# Recognizing a strand, a helix and loops on a YutD family protein

A surface that mixes charged side chains, exposed backbone and nonpolar patches asks a binder to do several kinds of chemistry at once. Water must be displaced from the nonpolar parts without leaving the polar ones unpartnered. Here an antibody Fv faces such a site on a YutD family protein from the Terrabacteria group, possibly a single domain of it.

Target: MIIVNGKVFELVKEYREAFNEQVFREKYTEALDKYDVIVGDISSNILRLKGFTTKDPTSPNYVKNIPDYINESCNYNCPYFILKRVKNNE

Starting Fv: VH: QVQLVQSGAEVKKPGASVKVSCKASGYDFDEFDISWVRQAPGQGIEWMGWILPELGLTNYAQKVQGRVTMTTDRSTSTAYMDLRSLRSDDTAVYYCARELTIDSPDDEEAFGMDVWGQGTTVTVSS VL: DVVMTQSPLSLPVTLGQPASISCRSSQSLQDSNGKNYLNWFQQRPGQSPRRLIYKGSNRSSGVPDRFSGSGSGTDFTLKISRVEAEDVGFYYCMQTFSIPKTFGGGTKVEIK

Both structures and outcomes are predictions, with no measured affinity behind them. Numbering runs sequentially along each chain rather than following an antibody scheme, and binder residues are labelled heavy or light.

At the start, CDR-H3 lies along the target strand at L11–E14, CDR-H2 reaches target K84 and the helix bearing I66 and P67, and the light chain meets target Y15, R16, E17 and N77. Each round mutates the template, meaning the best design so far.

## Round 1

Heavy T101Y with light Y37A/I99F is far inferior by the score, and no reliable pose emerges. Heavy T101, in CDR-H3, hydrogen-bonds to the backbone of target V12 and E14, where a tyrosine ring may not fit. Light Y37A removes a CDR-L1 ring from target R16, while light I99F enlarges a CDR-L3 residue that only grazes the target. Any of these could contribute, and none is kept.

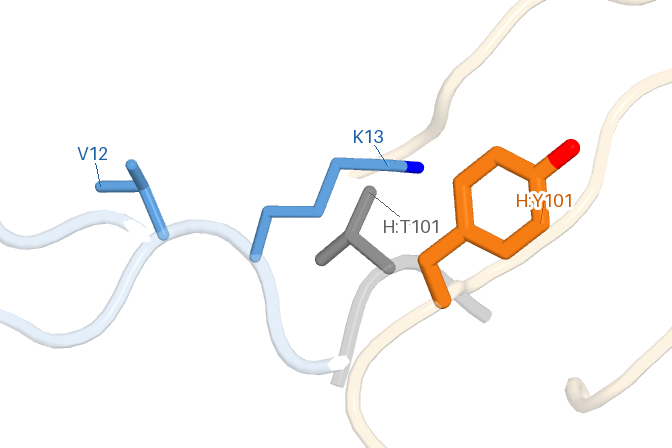
Heavy T101Y beside target V12 and K13, with the old side chain gray, the new one orange and target residues blue. Throughout, dashed lines are the polar contacts of just the one model drawn; the text follows the consensus of the predictions, so the two can differ.

## Round 2

The CDR-H2 pair heavy L57N/N59R falls far below the template by the score. Heavy L57 rests against target I66 and P67, a nonpolar patch that probably suits asparagine poorly. Heavy N59 has no stable contact to lose, but arginine adds bulk and charge. The variant's placement is too uncertain to separate these effects.

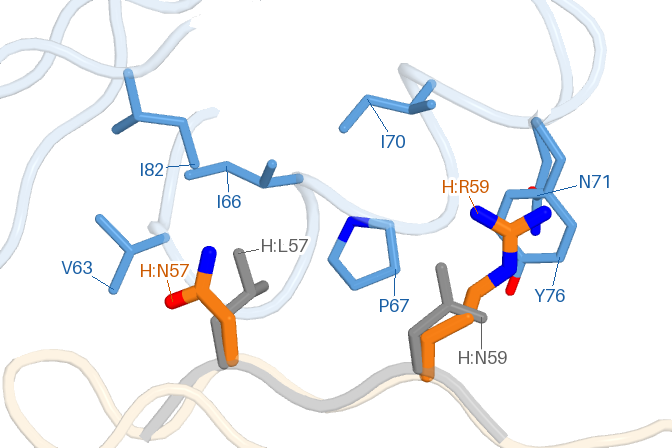
Heavy L57N/N59R, laid onto the earlier pose, near target I66, P67, N71 and Y76.

## Round 3

With heavy I102P and light Y37L, the design is far inferior and cannot be placed with confidence. In the template, heavy I102 of CDR-H3 covers target L11, V12 and E14. Proline offers less reach and may distort the backbone next to the bonds made by heavy T101. Light Y37L also takes away the aromatic face next to target R16.

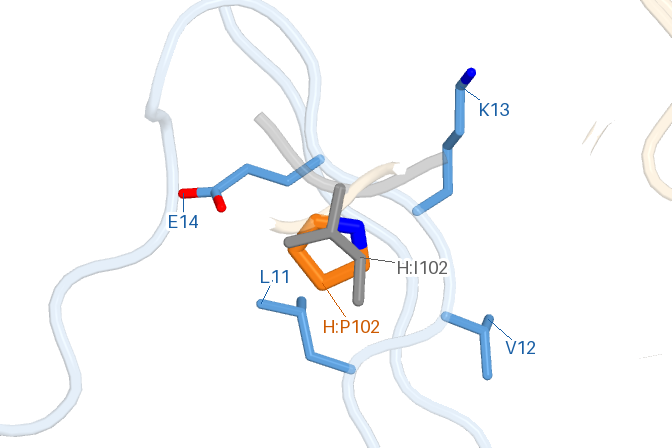
Heavy I102P beside target L11, V12, K13 and E14.

## Round 4

Heavy E54D with light Y37Q scores as far inferior, without a dependable pose. Heavy E54, in CDR-H2, forms a salt bridge with target K84, and aspartate preserves the charge on a shorter arm. Glutamine at light 37 offers no ring for target R16 to lie against, which may be the greater loss.

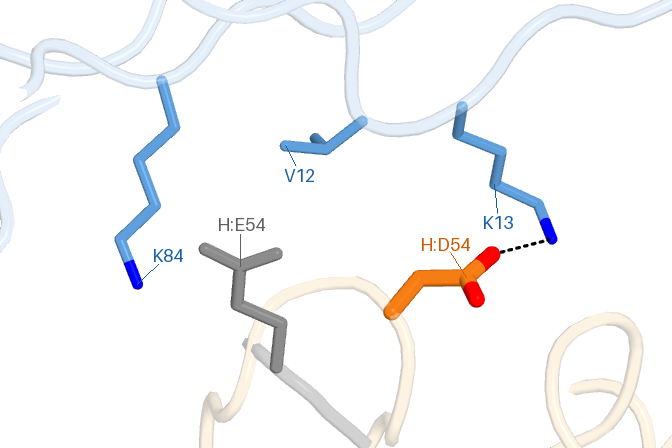
Heavy E54D with target V12, K13 and K84.

## Round 5

By the score, heavy W50M/L55W is far inferior. Both positions are in CDR-H2, where heavy W50 lies against target K13 and heavy L55 against target K84. A lysine's hydrocarbon stem is a useful packing surface, and this pair removes a broad ring from one while possibly crowding the other. No trustworthy pose is available to confirm either idea.

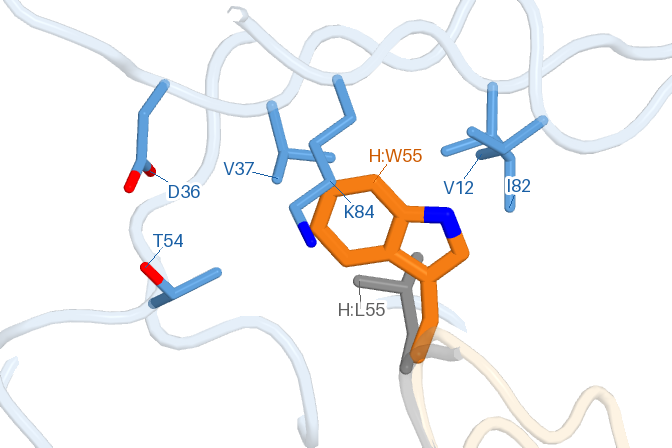
Heavy L55W, laid onto the earlier pose, near target V37, I82 and K84.

## Round 6

Light Y37F/I99S is about level with the template, which stays. Light F37 still touches target R16, so that contact does not require the hydroxyl. Light S99 settles against target Y76, which isoleucine only brushed, while heavy D103 loses its bond to the backbone of target E17. The contrast with alanine, leucine and glutamine suggests that the ring at light 37 matters in this template, though each came with other mutations.

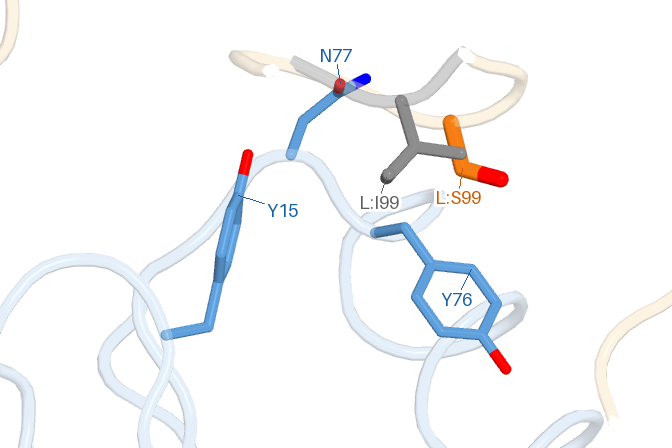
Light I99S near target Y15, Y76 and N77.

## Round 7

Heavy G56D with light I99Y is superior by the score and becomes the template. The CDR-H2 glycine had no lasting contact, whereas aspartate forms a salt bridge with target K64 on the helix. Light Y99 turns a glancing approach into packing against target Y15 and Y76, and its backbone bonds to target N77. Both charge pairing and aromatic packing are plausible sources of the gain.

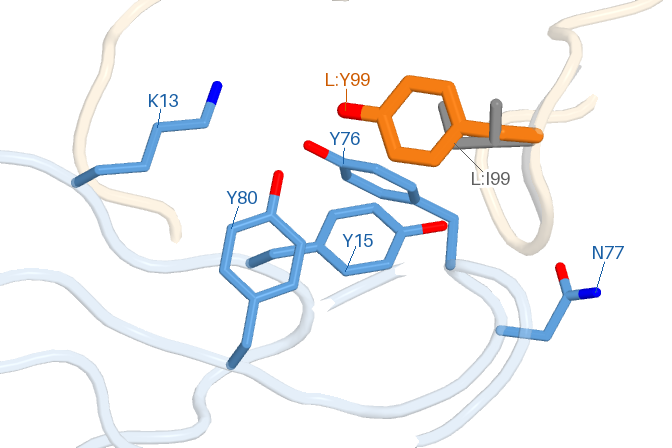
Light I99Y among target Y15, Y76, N77 and Y80.

## Round 8

Heavy D33Q/P105H with light S98T proves far inferior, leaving no credible pose. Heavy D33Q removes the CDR-H1 charge that pairs with target K13, a likely cost. Heavy P105H replaces a rigid CDR-H3 residue resting on target E17. Light S98T is milder, retaining the hydroxyl with which this CDR-L3 position can bond to target N77.

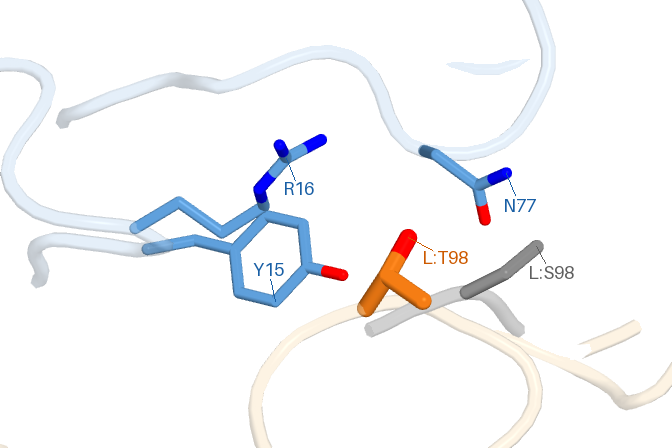
Light S98T near target Y15, R16 and N77.

## Round 9

The score rates heavy T58A with light S98T superior, and both are carried forward. Light T98 gives up a backbone bond to target Y15 but keeps the bond to N77 and adds packing against Y76 and N77, as its extra methyl might allow. Heavy 58, in CDR-H2, only skims target P67 before and after. Elsewhere, heavy L52 meets target K13, heavy E54 meets target V12, and heavy N59 trades contact with target Y76 for a bond to N71. The result points to the heavy-chain mutations as the trouble in round 8.

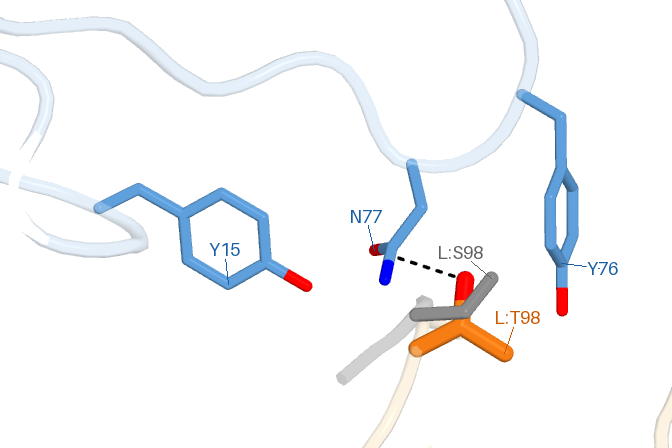
Light S98T with target Y15, Y76 and N77.

## Round 10

Heavy I102Q with light F97V is far inferior to the new template. Heavy Q102 bonds to the backbone of target L11 but loses contact with K13. In CDR-L3, light V97 keeps the backbone bond to target Y15 and drops those to R16 and N77. Heavy D103 and light T96 also release target R16, and the new polar contacts apparently cannot make up for this.

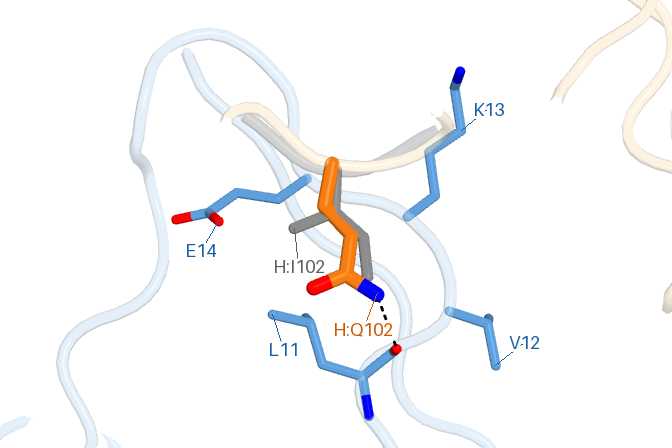
Heavy I102Q along target L11, V12, K13 and E14.

## Round 11

Heavy E31S/L57I/D103Y comes out superior by the score and takes over as template. Heavy I57 extends the leucine's coverage of target I66 and P67 to V63 and K64, suggesting a closer fit to the helix. In CDR-H3, heavy Y103 still touches target E17 but gives up aspartate's bonds to the backbone of E14, R16 and E17. Removing an acid near a glutamate may offset that loss. Heavy 31, in CDR-H1, makes no persistent contact in either form, and light Y37 now leaves target R16. The credit cannot be divided among the three mutations.

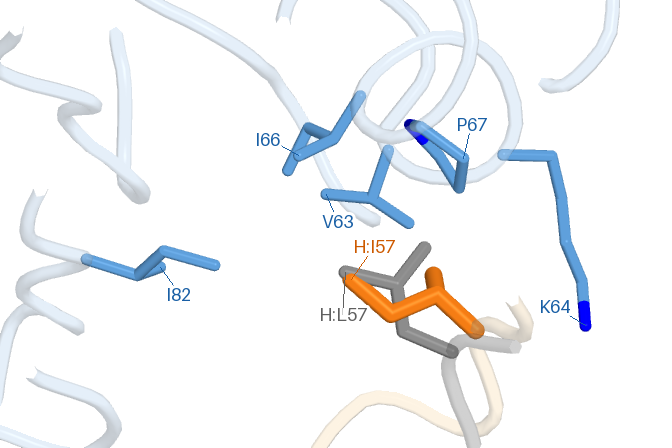
Heavy L57I beside target V63, K64, I66 and P67.

## Round 12

For heavy T101P with light T98S, the score is far inferior. Proline has neither a hydroxyl nor a backbone NH, and the bonds from heavy 101 to target V12 and E14 both vanish. Light S98 loses threonine's hold on target Y76 and N77 and merely brushes Y15. Since serine served in earlier templates, proline is the stronger suspect.

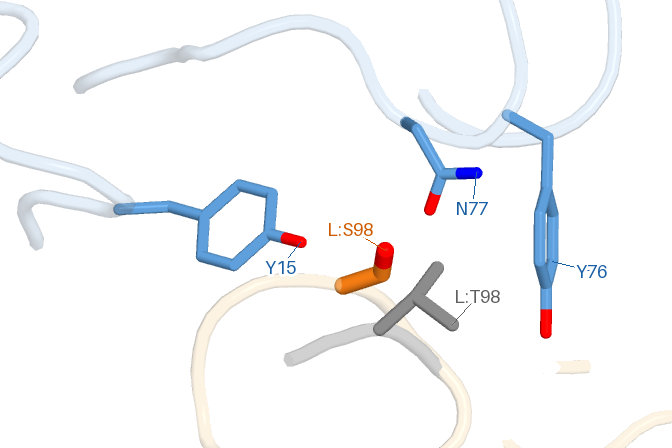
Light T98S near target Y15, Y76 and N77.

## Round 13

Heavy I57V with light N33R ranks far inferior. Valine, one carbon shorter, retains target V63 and P67 but loses K64 and I66. In CDR-L1, light R33 converts a faint contact with target E17 into a salt bridge. Such a pair must compete with water, and here it seems unable to repay the thinner packing on the helix, although arginine may carry its own cost.

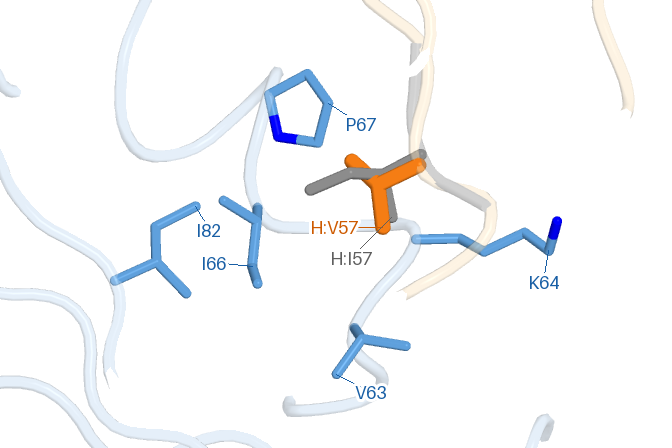
Heavy I57V beside target V63, K64, I66 and P67.

## Round 14

The score places heavy L55Q with light T98L far below the template, and the pose becomes uncertain. Heavy L55 lies against target V37 and K84, where a polar amide is probably a poor substitute. Leucine at light 98 adds bulk and lacks the hydroxyl that bonds to target N77.

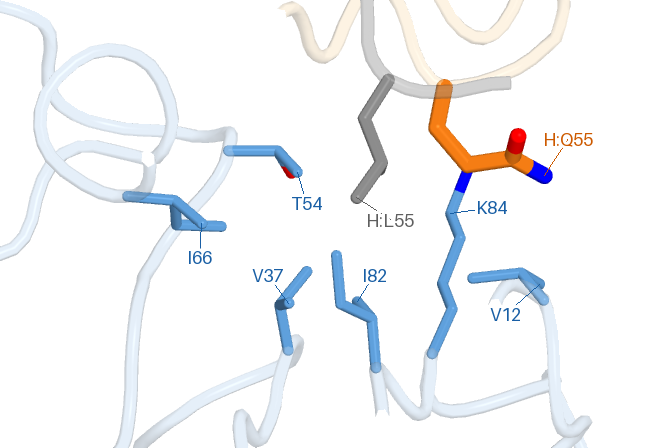
Heavy L55Q near target V12, V37, I82 and K84.

## Round 15

Heavy E54D with light F97M is inferior by the score. Heavy D54 keeps the salt bridge to target K84 and escapes the like charge of E10, but no longer lies against V12 and K84. Light M97 preserves the backbone bonds to target Y15 and N77 while losing the ring's contact with R16. Light Q27 also loses its bond to target Y76. The polar contacts of both mutated residues survive, so reduced packing is a likely cost.

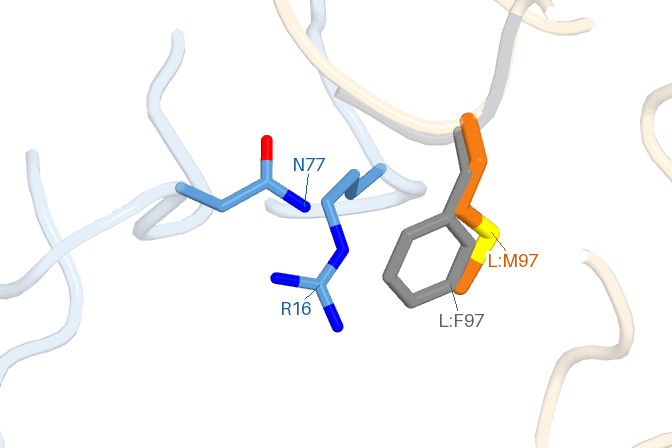
Light F97M near target R16 and N77.

## Round 16

Heavy N59S with light T98W also scores as inferior. Serine, perhaps too short, loses the bond to target N71. Tryptophan touches target N77 but forfeits the hydrogen bond to it and the contact with Y76. Light Y99 gains a backbone bond to target N77, but light F97 loses one, and light Q27 lets go of target Y76.

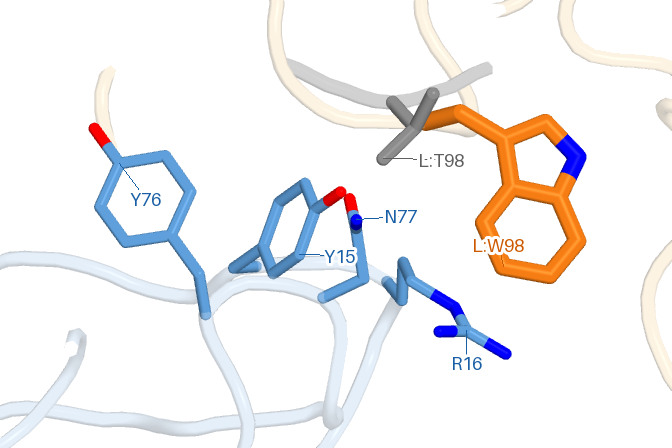
Light T98W among target Y15, R16, Y76 and N77.

## Round 17

Heavy T101V/I102Y is far inferior by the score. Valine has nearly threonine's shape and keeps the backbone pairing with target E14, but without a hydroxyl it can only touch V12. Heavy Y102 retains target L11 and loses V12, while light Q27 and T98 both lose target Y76. An unpartnered backbone group on the target strand could explain part of the drop.

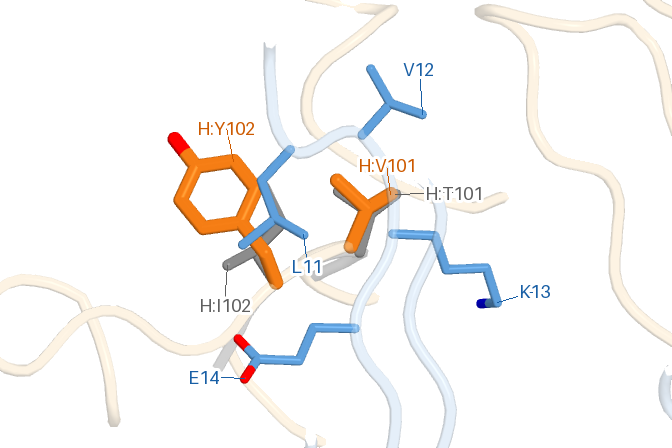
Heavy T101V/I102Y along target L11, V12, K13 and E14.

## What the target wants from a binder

The best design is the template from round 11, carrying heavy E31S/G56D/L57I/T58A/D103Y and light S98T/I99Y. It is far superior to the start by the score, and its predicted interface is confident.

Final Fv: VH: QVQLVQSGAEVKKPGASVKVSCKASGYDFDSFDISWVRQAPGQGIEWMGWILPELDIANYAQKVQGRVTMTTDRSTSTAYMDLRSLRSDDTAVYYCARELTIYSPDDEEAFGMDVWGQGTTVTVSS VL: DVVMTQSPLSLPVTLGQPASISCRSSQSLQDSNGKNYLNWFQQRPGQSPRRLIYKGSNRSSGVPDRFSGSGSGTDFTLKISRVEAEDVGFYYCMQTFTYPKTFGGGTKVEIK

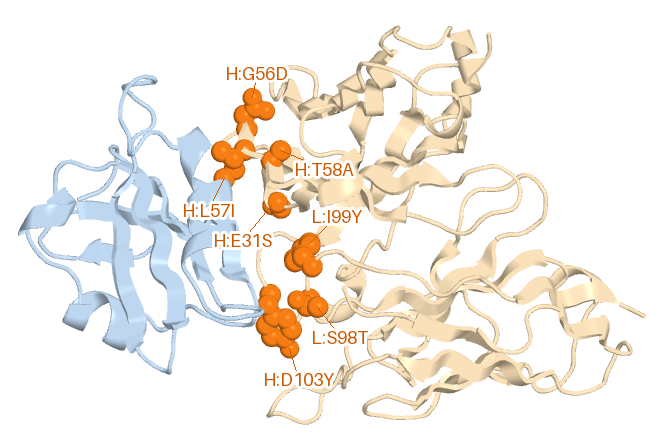
The whole final complex, with the target pale blue, the binder pale orange and side chains that differ from the start as orange spheres.

Because every round combines mutations, the preferences at single positions are inferences. Along the target strand, the predictions favor threonine at heavy 101 to bond with the backbone, and isoleucine at heavy 102 to cover L11 and V12. They favor acids at heavy 33, 54 and 56, facing target K13, K84 and K64, with heavy W50, L52 and L55 against the lysine stems and target V37. The target helix appears to suit isoleucine at heavy 57 and asparagine at heavy 59, the latter bonding to N71.

Around the target loops, the predictions favor rings at light 97, light 99 and heavy 103, against target R16, Y15 and E17 respectively, and a compact threonine at light 98 for Y76 and N77. They disfavor proline at heavy 101 or 102, polar replacements at heavy 55 or 57, bulky residues at light 98, and shorter side chains that keep a charge or gain one nearby while giving up close packing.